# Redesigning a minibinder against a DUF5678 domain-containing protein

The target is a bacterial DUF5678 domain-containing protein.

Target sequence: MVFRRGQKVEIFQRSQDESWEAYMDRFIGLHGIITDPDTAINDPDALVEVSLEGKGTHRLPQDCLRPIDG

Starting binder, the first baseline: NKEKEKEIKERFLEEYVGDLEDDIEKAKKYGVSEEYINNILDFVADHFAKKIAKKPSKKYIKQFNDMAAFHLNEALEKALSQ

In silico complex, binder last:
Amino acid sequence: MVFRRGQKVEIFQRSQDESWEAYMDRFIGLHGIITDPDTAINDPDALVEVSLEGKGTHRLPQDCLRPIDG
Amino acid sequence: NKEKEKEIKERFLEEYVGDLEDDIEKAKKYGVSEEYINNILDFVADHFAKKIAKKPSKKYIKQFNDMAAFHLNEALEKALSQ
Repeated sequence: MVFRRGQKVEIFQRSQDESWEAYMDRFIGLHGIITDPDTAINDPDALVEVSLEGKGTHRLPQDCLRPIDG
Repeated sequence: NKEKEKEIKERFLEEYVGDLEDDIEKAKKYGVSEEYINNILDFVADHFAKKIAKKPSKKYIKQFNDMAAFHLNEALEKALSQ
């Protein structure tokens, strides 16, 4: 999955990655905007920086994200 | 490697808390006690020190700030809700 800066995404599921923390369960269903995708392009294990609506910026594993608005 | 966990935890609390200064001051401004703030930082630092000691990864360093900021903001929101 390739993400781009400014792309709108949804946190649509819990990640299978070990970087998913229990408090992030509250993010499921929220929308956000990709603010730093570069590490995701070059490293499938890298976290993607997402500015979540009303919850600030978080670095999230890639498999919890899906594009919206496309 | 409990000594390693202790070293990593101390590093988080000494070196990486600086990135949280704005979040900490905001929490204090809205009435969250310094004791409660310190408990949050200790909890998060301990959590990630254990993860890094078990499996080193640079991504956990960045997540320390994210998790700490989240819990500080949650404490602030509780204080405001009265």

Every structure and every effect on binding here is computed, a prediction model's judgment of the interface rather than a measurement.

## Q to H at position 63, F to I at position 70

The binder's Q63 hydrogen-bonds to the target's S19 backbone and touches L47, while its F70 rests against target Y23, R26 and F27. With histidine and isoleucine there, does the candidate gain or lose affinity?

It is predicted to lose a great deal, and no reliable bound structure emerges. Isoleucine may fit the aromatic patch less well than a flat ring, though either change could be responsible.

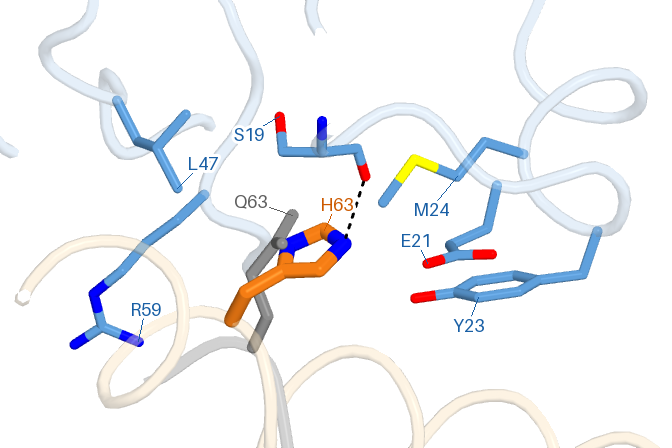
Q to H at position 63, old side chain gray and new orange, with target residues including S19 and L47 in blue. Throughout, dashed lines are the polar contacts of just the one model drawn; a bond that most other predictions lack is treated as absent in the text.

## K to G at position 55, D to L at 66, F to I at 70

Binder K55 pairs with target E18, and F70 covers the aromatic patch. Binder D66 touches target H58 and engages both the charge and backbone of R59. Is this candidate better, worse or equivalent?

Much worse, by prediction, and its placement is uncertain. Removing salt bridges along with the ring probably strips away too much.

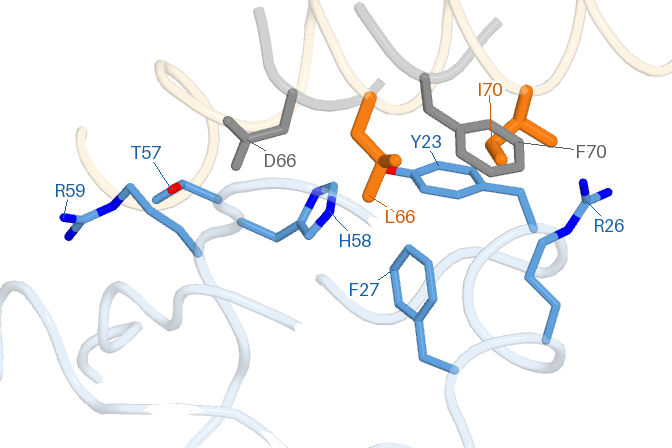
D to L at position 66 and F to I at 70, near target Y23, F27 and R59.

## F to L at position 48, Y to R at 60, K to Y at 62

Binder F48 grazes target E21, Y60 hydrogen-bonds to target E18, and K62 lies against target R59. Would these changes hurt the binder's grip?

No, predicted binding holds about steady, and the baseline stays. R60 bonds to the target's E18 backbone and pairs with E21, while L48 and Y62 keep the old contacts. Binder K59 gains a hydrogen bond to target D45, but K51 loses its bond to E18, so gains and losses may cancel.

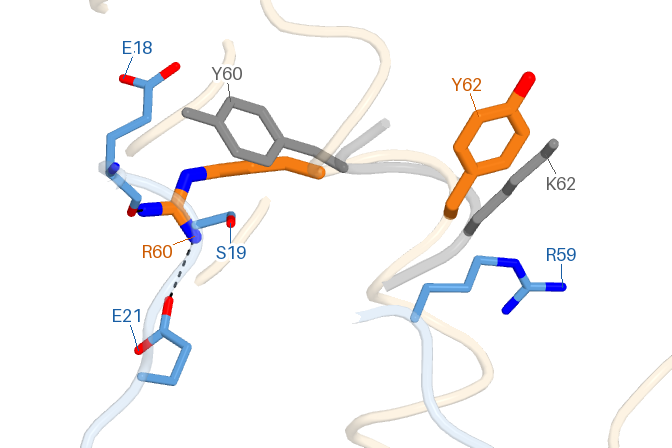
Y to R at position 60 and K to Y at 62, with target E18, E21 and R59.

## K to T at position 55, D to S at position 66

Binder K55 and D66 form salt bridges with target E18 and R59, respectively. Is a candidate with small, neutral replacements worse at binding?

Yes, it is predicted to be worse, with no dependable pose. Hydroxyl groups can hydrogen-bond, but probably cannot replace the attraction between opposite charges.

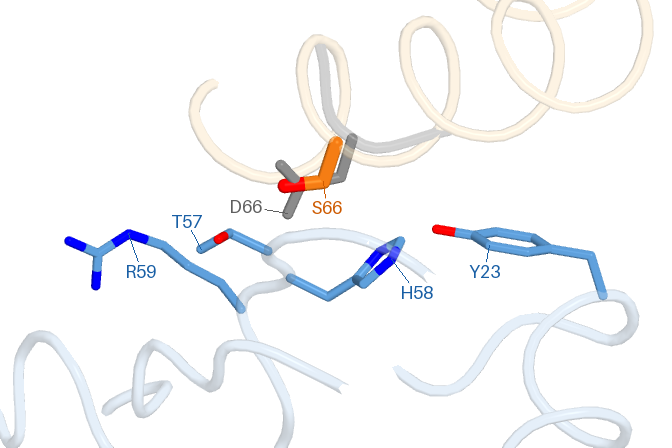
D to S at position 66, beside target H58 and R59.

## K to Q at position 59, Q to F at 63, D to Q at 66, F to Y at 70

Binder K59 pairs with target D17 and touches L47. Q63, D66 and F70 meet the target's S19, R59 and aromatic patch, respectively. Does affinity rise or fall?

Predicted affinity falls, and the complex is unresolved. Neutral glutamines cannot keep the salt bridges, which is one plausible cause.

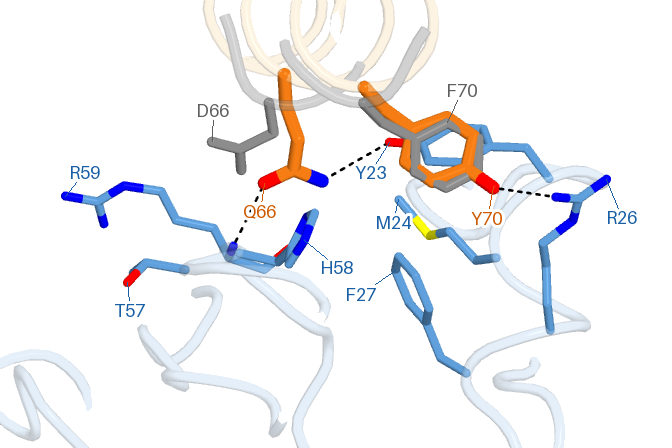
D to Q at position 66 and F to Y at 70, near target Y23, R26 and R59.

## H to N at position 47, Q to N at 63, M to F at 67, F to Y at 70

Binder H47 and Q63 hydrogen-bond to target E21 and S19, respectively, while M67 and F70 both contact target Y23. Do these changes make a better, worse or equivalent binder?

A far worse one is predicted, without a trustworthy structure. The asparagines may be too short to keep the hydrogen bonds, or the larger aromatics may crowd Y23.

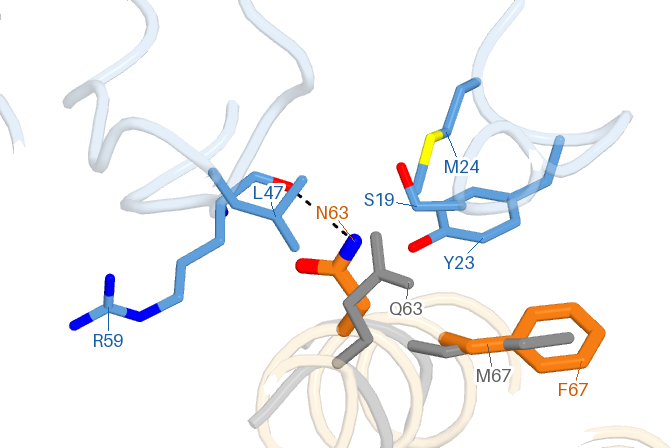
Q to N at position 63 and M to F at 67, with target S19, Y23 and L47.

## K to V at position 59, Q to V at 63, D to W at 66, M to V at 67

These residues line the binder's third helix, meeting target D17, S19, R59 and Y23 in turn. Would a wholly hydrophobic set loosen the grip?

Yes, modelled binding weakens sharply, and no clear docking remains. Polar contacts are forfeited, and valine's branching near the backbone may also destabilize the helix.

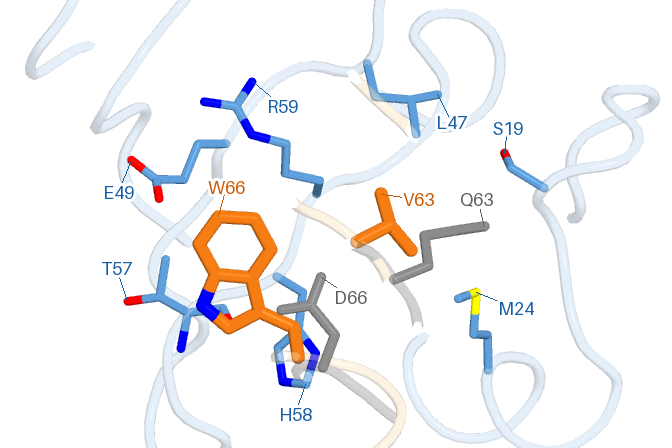
D to W at position 66 and Q to V at 63, near target S19, L47 and R59.

## K to E at position 59, Q to M at 63, F to G at 70

Binder K59 pairs with target D17, Q63 bonds to target S19, and F70 lies across the aromatic patch. Would this candidate stick less well?

Yes, it is expected to suffer badly, and its contacts cannot be read reliably. Glutamate probably repels D17, while glycine offers the patch no side chain.

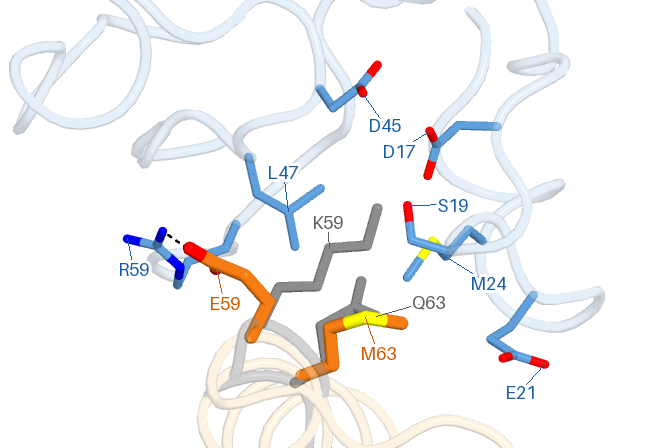
Q to M at position 63 and K to E at 59, with target D17, S19 and D45.

## S to K at position 57, K to L at position 62

S57, in a binder loop, has no lasting target contact, and binder K62 leans on target R59. Does this pair gain or lose affinity?

It gains predicted affinity and becomes the baseline. K57 forms salt bridges with target E18 and D45. Binder K59 now engages D45 too, and K51 replaces K55 in pairing with E18. L62 keeps the contact with R59. Adding positive charge near acids and removing it beside an arginine could both contribute.

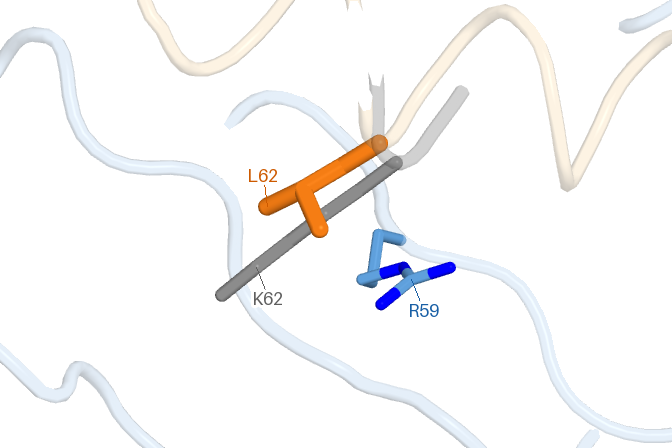
K to L at position 62, beside target R59.

## K to M at position 51, F to L at 70, E to D at 74

Binder K51 pairs with target E18 and E21, F70 covers the aromatic patch, and E74 pairs with target R26. Is the candidate better, worse or equivalent?

Far worse in the prediction, which settles on no convincing arrangement. The changes look mild, but they remove a charge, a ring and some reach, any of which may matter.

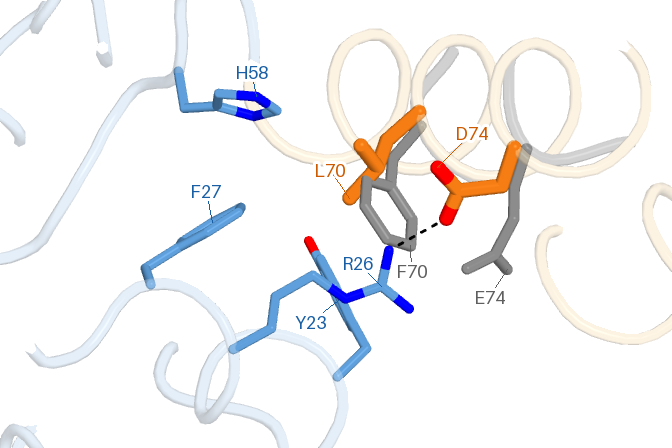
F to L at position 70 and E to D at 74, near target Y23, R26 and F27.

## D to E at position 66, E to Q at position 74

Binder D66 and E74 pair with target R59 and R26, respectively. Would lengthening one acid and neutralizing the other hurt the grip?

Yes, predicted binding weakens greatly. E66 preserves the bonds to R59, but Q74 only brushes R26. Binder F70 also loses target F27, and K51 its salt bridge with target E18. The missing charge at 74 is a likely cause, though it is not tested alone.

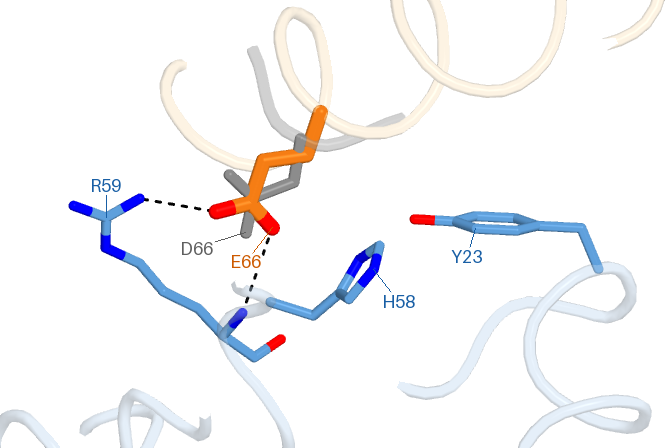
D to E at position 66, with target Y23, H58 and R59.

## K to N at position 59, Q to F at 63, D to Y at 66, M to I at 67

Binder K59 pairs with target D17 and D45, while Q63, D66 and M67 meet target S19, R59 and Y23. Does this candidate bind worse than the baseline?

Yes, far worse by computation, with no credible pose. Lost charge pairs and bulky rings in the middle of the interface are plausible reasons.

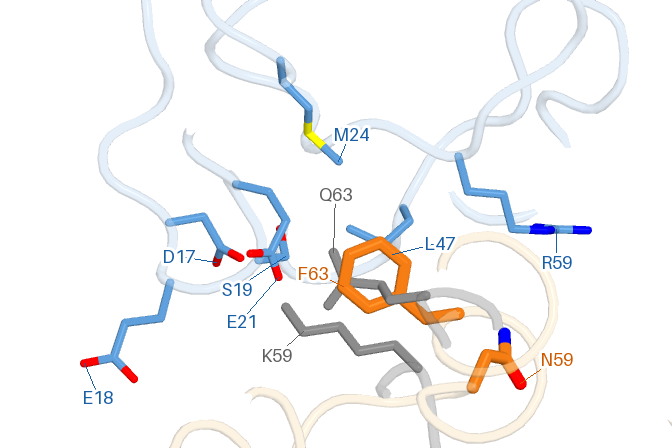
Q to F at position 63 and K to N at 59, near target D17, S19 and L47.

## K to L at position 4, F to A at 43, Q to L at 63, N to V at 65

Binder K4 and F43 make no regular target contact. Q63 bonds to the target's S19 backbone and touches L47, while N65 skims target R59. Would these changes hurt binding?

No, they are predicted to help, and all enter the baseline. L63 gives up the hydrogen bond but nestles against S19 and L47, and the binder's L62 backbone gains a bond to R59. L4, A43 and V65 make little or no contact, and some contacts with target E18 lapse. Leucine may suit the nonpolar L47, but the other changes could share the credit.

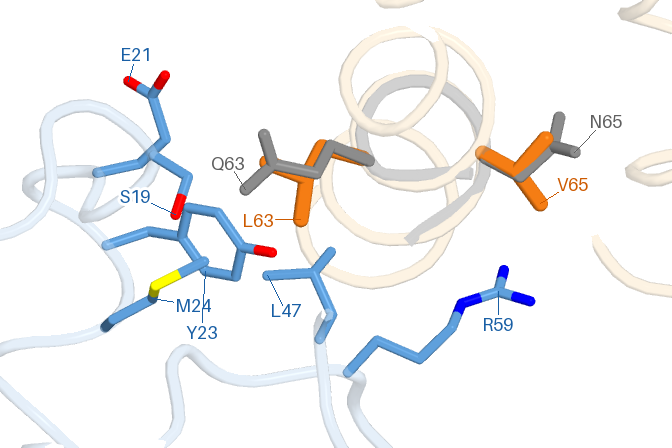
Q to L at position 63 and N to V at 65, with target S19, L47 and R59.

## F to L at position 12, D to E at 19, K to E at 78

F12 and D19 sit in the binder's first helix and K78 in its third, none consistently touching the target. Is affinity gained, lost or conserved?

Predicted affinity is gained, and this candidate becomes the baseline. The new residues make no steady contact either, and the binder's L62 backbone bond to target R59 disappears. The contacts do not explain the gain; an effect on the binder's own fold is possible.

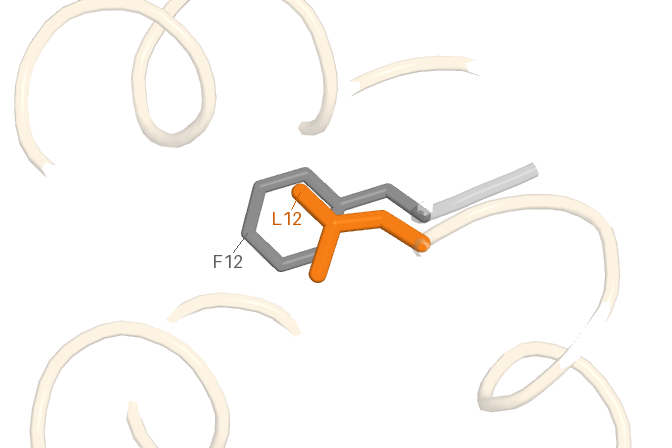
F to L at position 12, with no target residue near enough to draw.

## E to K at position 21, L to K at position 62

The binder's own E21, in its first helix, has no stable target contact, and L62 rests on target R59. Are lysines here better, worse or equivalent?

Worse, according to the prediction. K62 still touches R59 and adds a backbone hydrogen bond, while K21 stays out of contact. Like charges may repel at 62, although position 21 could also contribute.

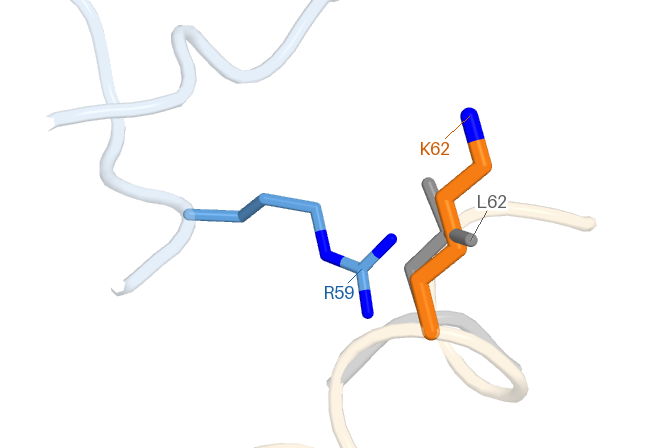
L to K at position 62, next to target R59.

## Y to N at position 60, D to W at position 66

Binder Y60 hydrogen-bonds to target E18 and touches S19, and D66 holds target R59. Would asparagine and tryptophan weaken the grip?

Yes, severely in the model, which cannot place the binder with confidence. Tryptophan probably adds bulk where a charge is needed, and asparagine may fall short of E18.

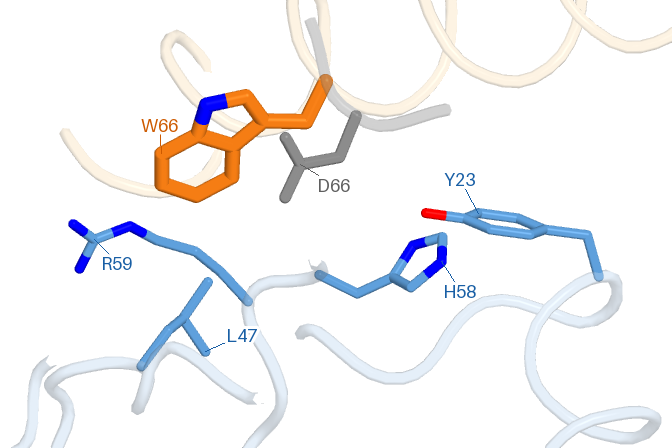
D to W at position 66, near target Y23, H58 and R59.

## Y to R at position 60, L to Y at 62, F to S at 70, H to D at 71

Binder Y60 meets target E18 and S19, and L62 meets target R59. F70 covers the aromatic patch, whose Y23 lightly touches binder H71. Is this candidate worse at binding?

Yes, it is predicted to be much worse, with uncertain geometry. R60 and Y62 were tolerated in an earlier candidate, so suspicion falls on the lost ring at 70 or the new acid at 71.

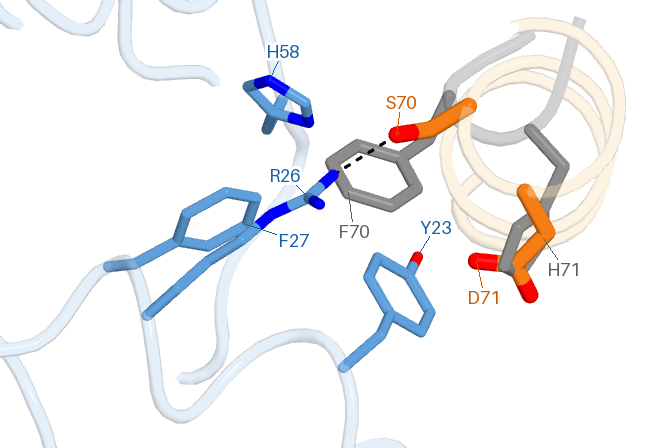
F to S at position 70 and H to D at 71, with target Y23, R26 and F27.

## F to Y at position 48, K to E at 51, L to F at 63

Binder F48 touches target E21, K51 engages target E21 and the E18 backbone, and L63 sits against target S19 and L47. Would these changes hurt how the binder sticks?

Yes, a large loss is predicted, leaving no well-defined complex. Glutamate at 51 likely repels the target's acids, and phenylalanine may be too large at 63.

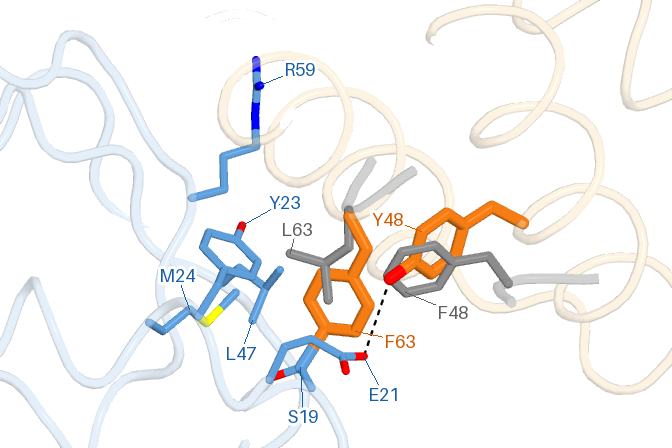
L to F at position 63 and F to Y at 48, near target S19, E21 and L47.

## L to E at position 62, M to I at position 67

Binder L62 contacts target R59, and M67 contacts target Y23. With glutamate and isoleucine, does the candidate gain or lose affinity?

It loses heavily in the prediction. Yet E62 forms a salt bridge with R59, I67 touches target E21 as well as Y23, and binder F70 reaches target H58. These contacts do not account for the loss. Branched isoleucine may fit less comfortably than flexible methionine, but neither change is isolated.

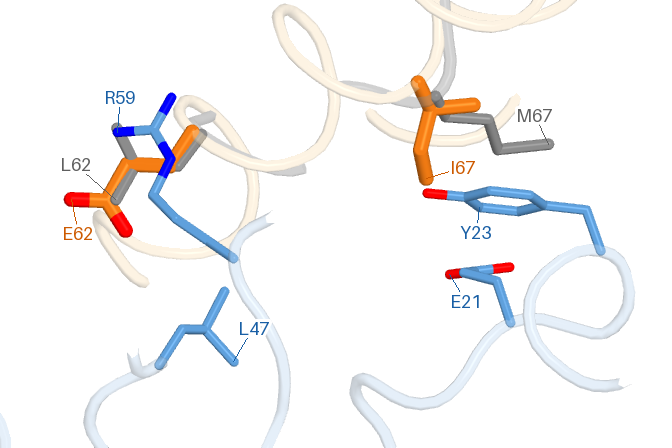
L to E at position 62 and M to I at 67, with target E21, Y23 and R59.

## The final design and what the target wants

The best design, predicted to bind far better than the start, carries L4, L12, E19, A43, K57, L62, L63, V65 and E78.

Final sequence: NKELEKEIKERLLEEYVGELEDDIEKAKKYGVSEEYINNILDAVADHFAKKIAKKPKKKYILLFVDMAAFHLNEALEEALSQ

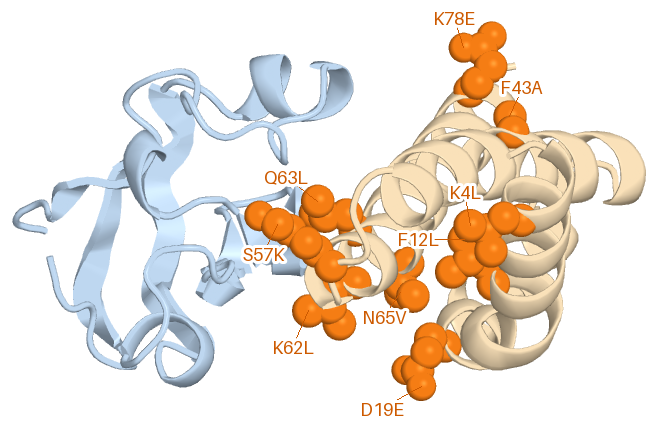
The final complex, target pale blue and binder pale orange, with side chains that differ from the start as orange spheres.

The predictions favor a binder that matches the target's charges region by region. Lysines at binder positions 51, 55, 57 and 59 face the target's acidic D17, E18, E21 and D45, supported by hydrogen bonds from binder H47 and Y60. Acids at 66 and 74 answer target R59 and R26.

Among these charges, the favored packing comes from the binder's third helix: leucine at 62 against target R59, leucine at 63 against S19 and L47, methionine at 67 against Y23, and phenylalanine at 70 across Y23, R26 and F27.

The predictions disfavor removing or reversing the charges at 51, 59, 66 and 74, putting rings at 63 or 66, and replacing M67 or F70. Because the changes come in groups, these preferences are inferred from combinations, and extra contacts alone do not ensure better predicted binding.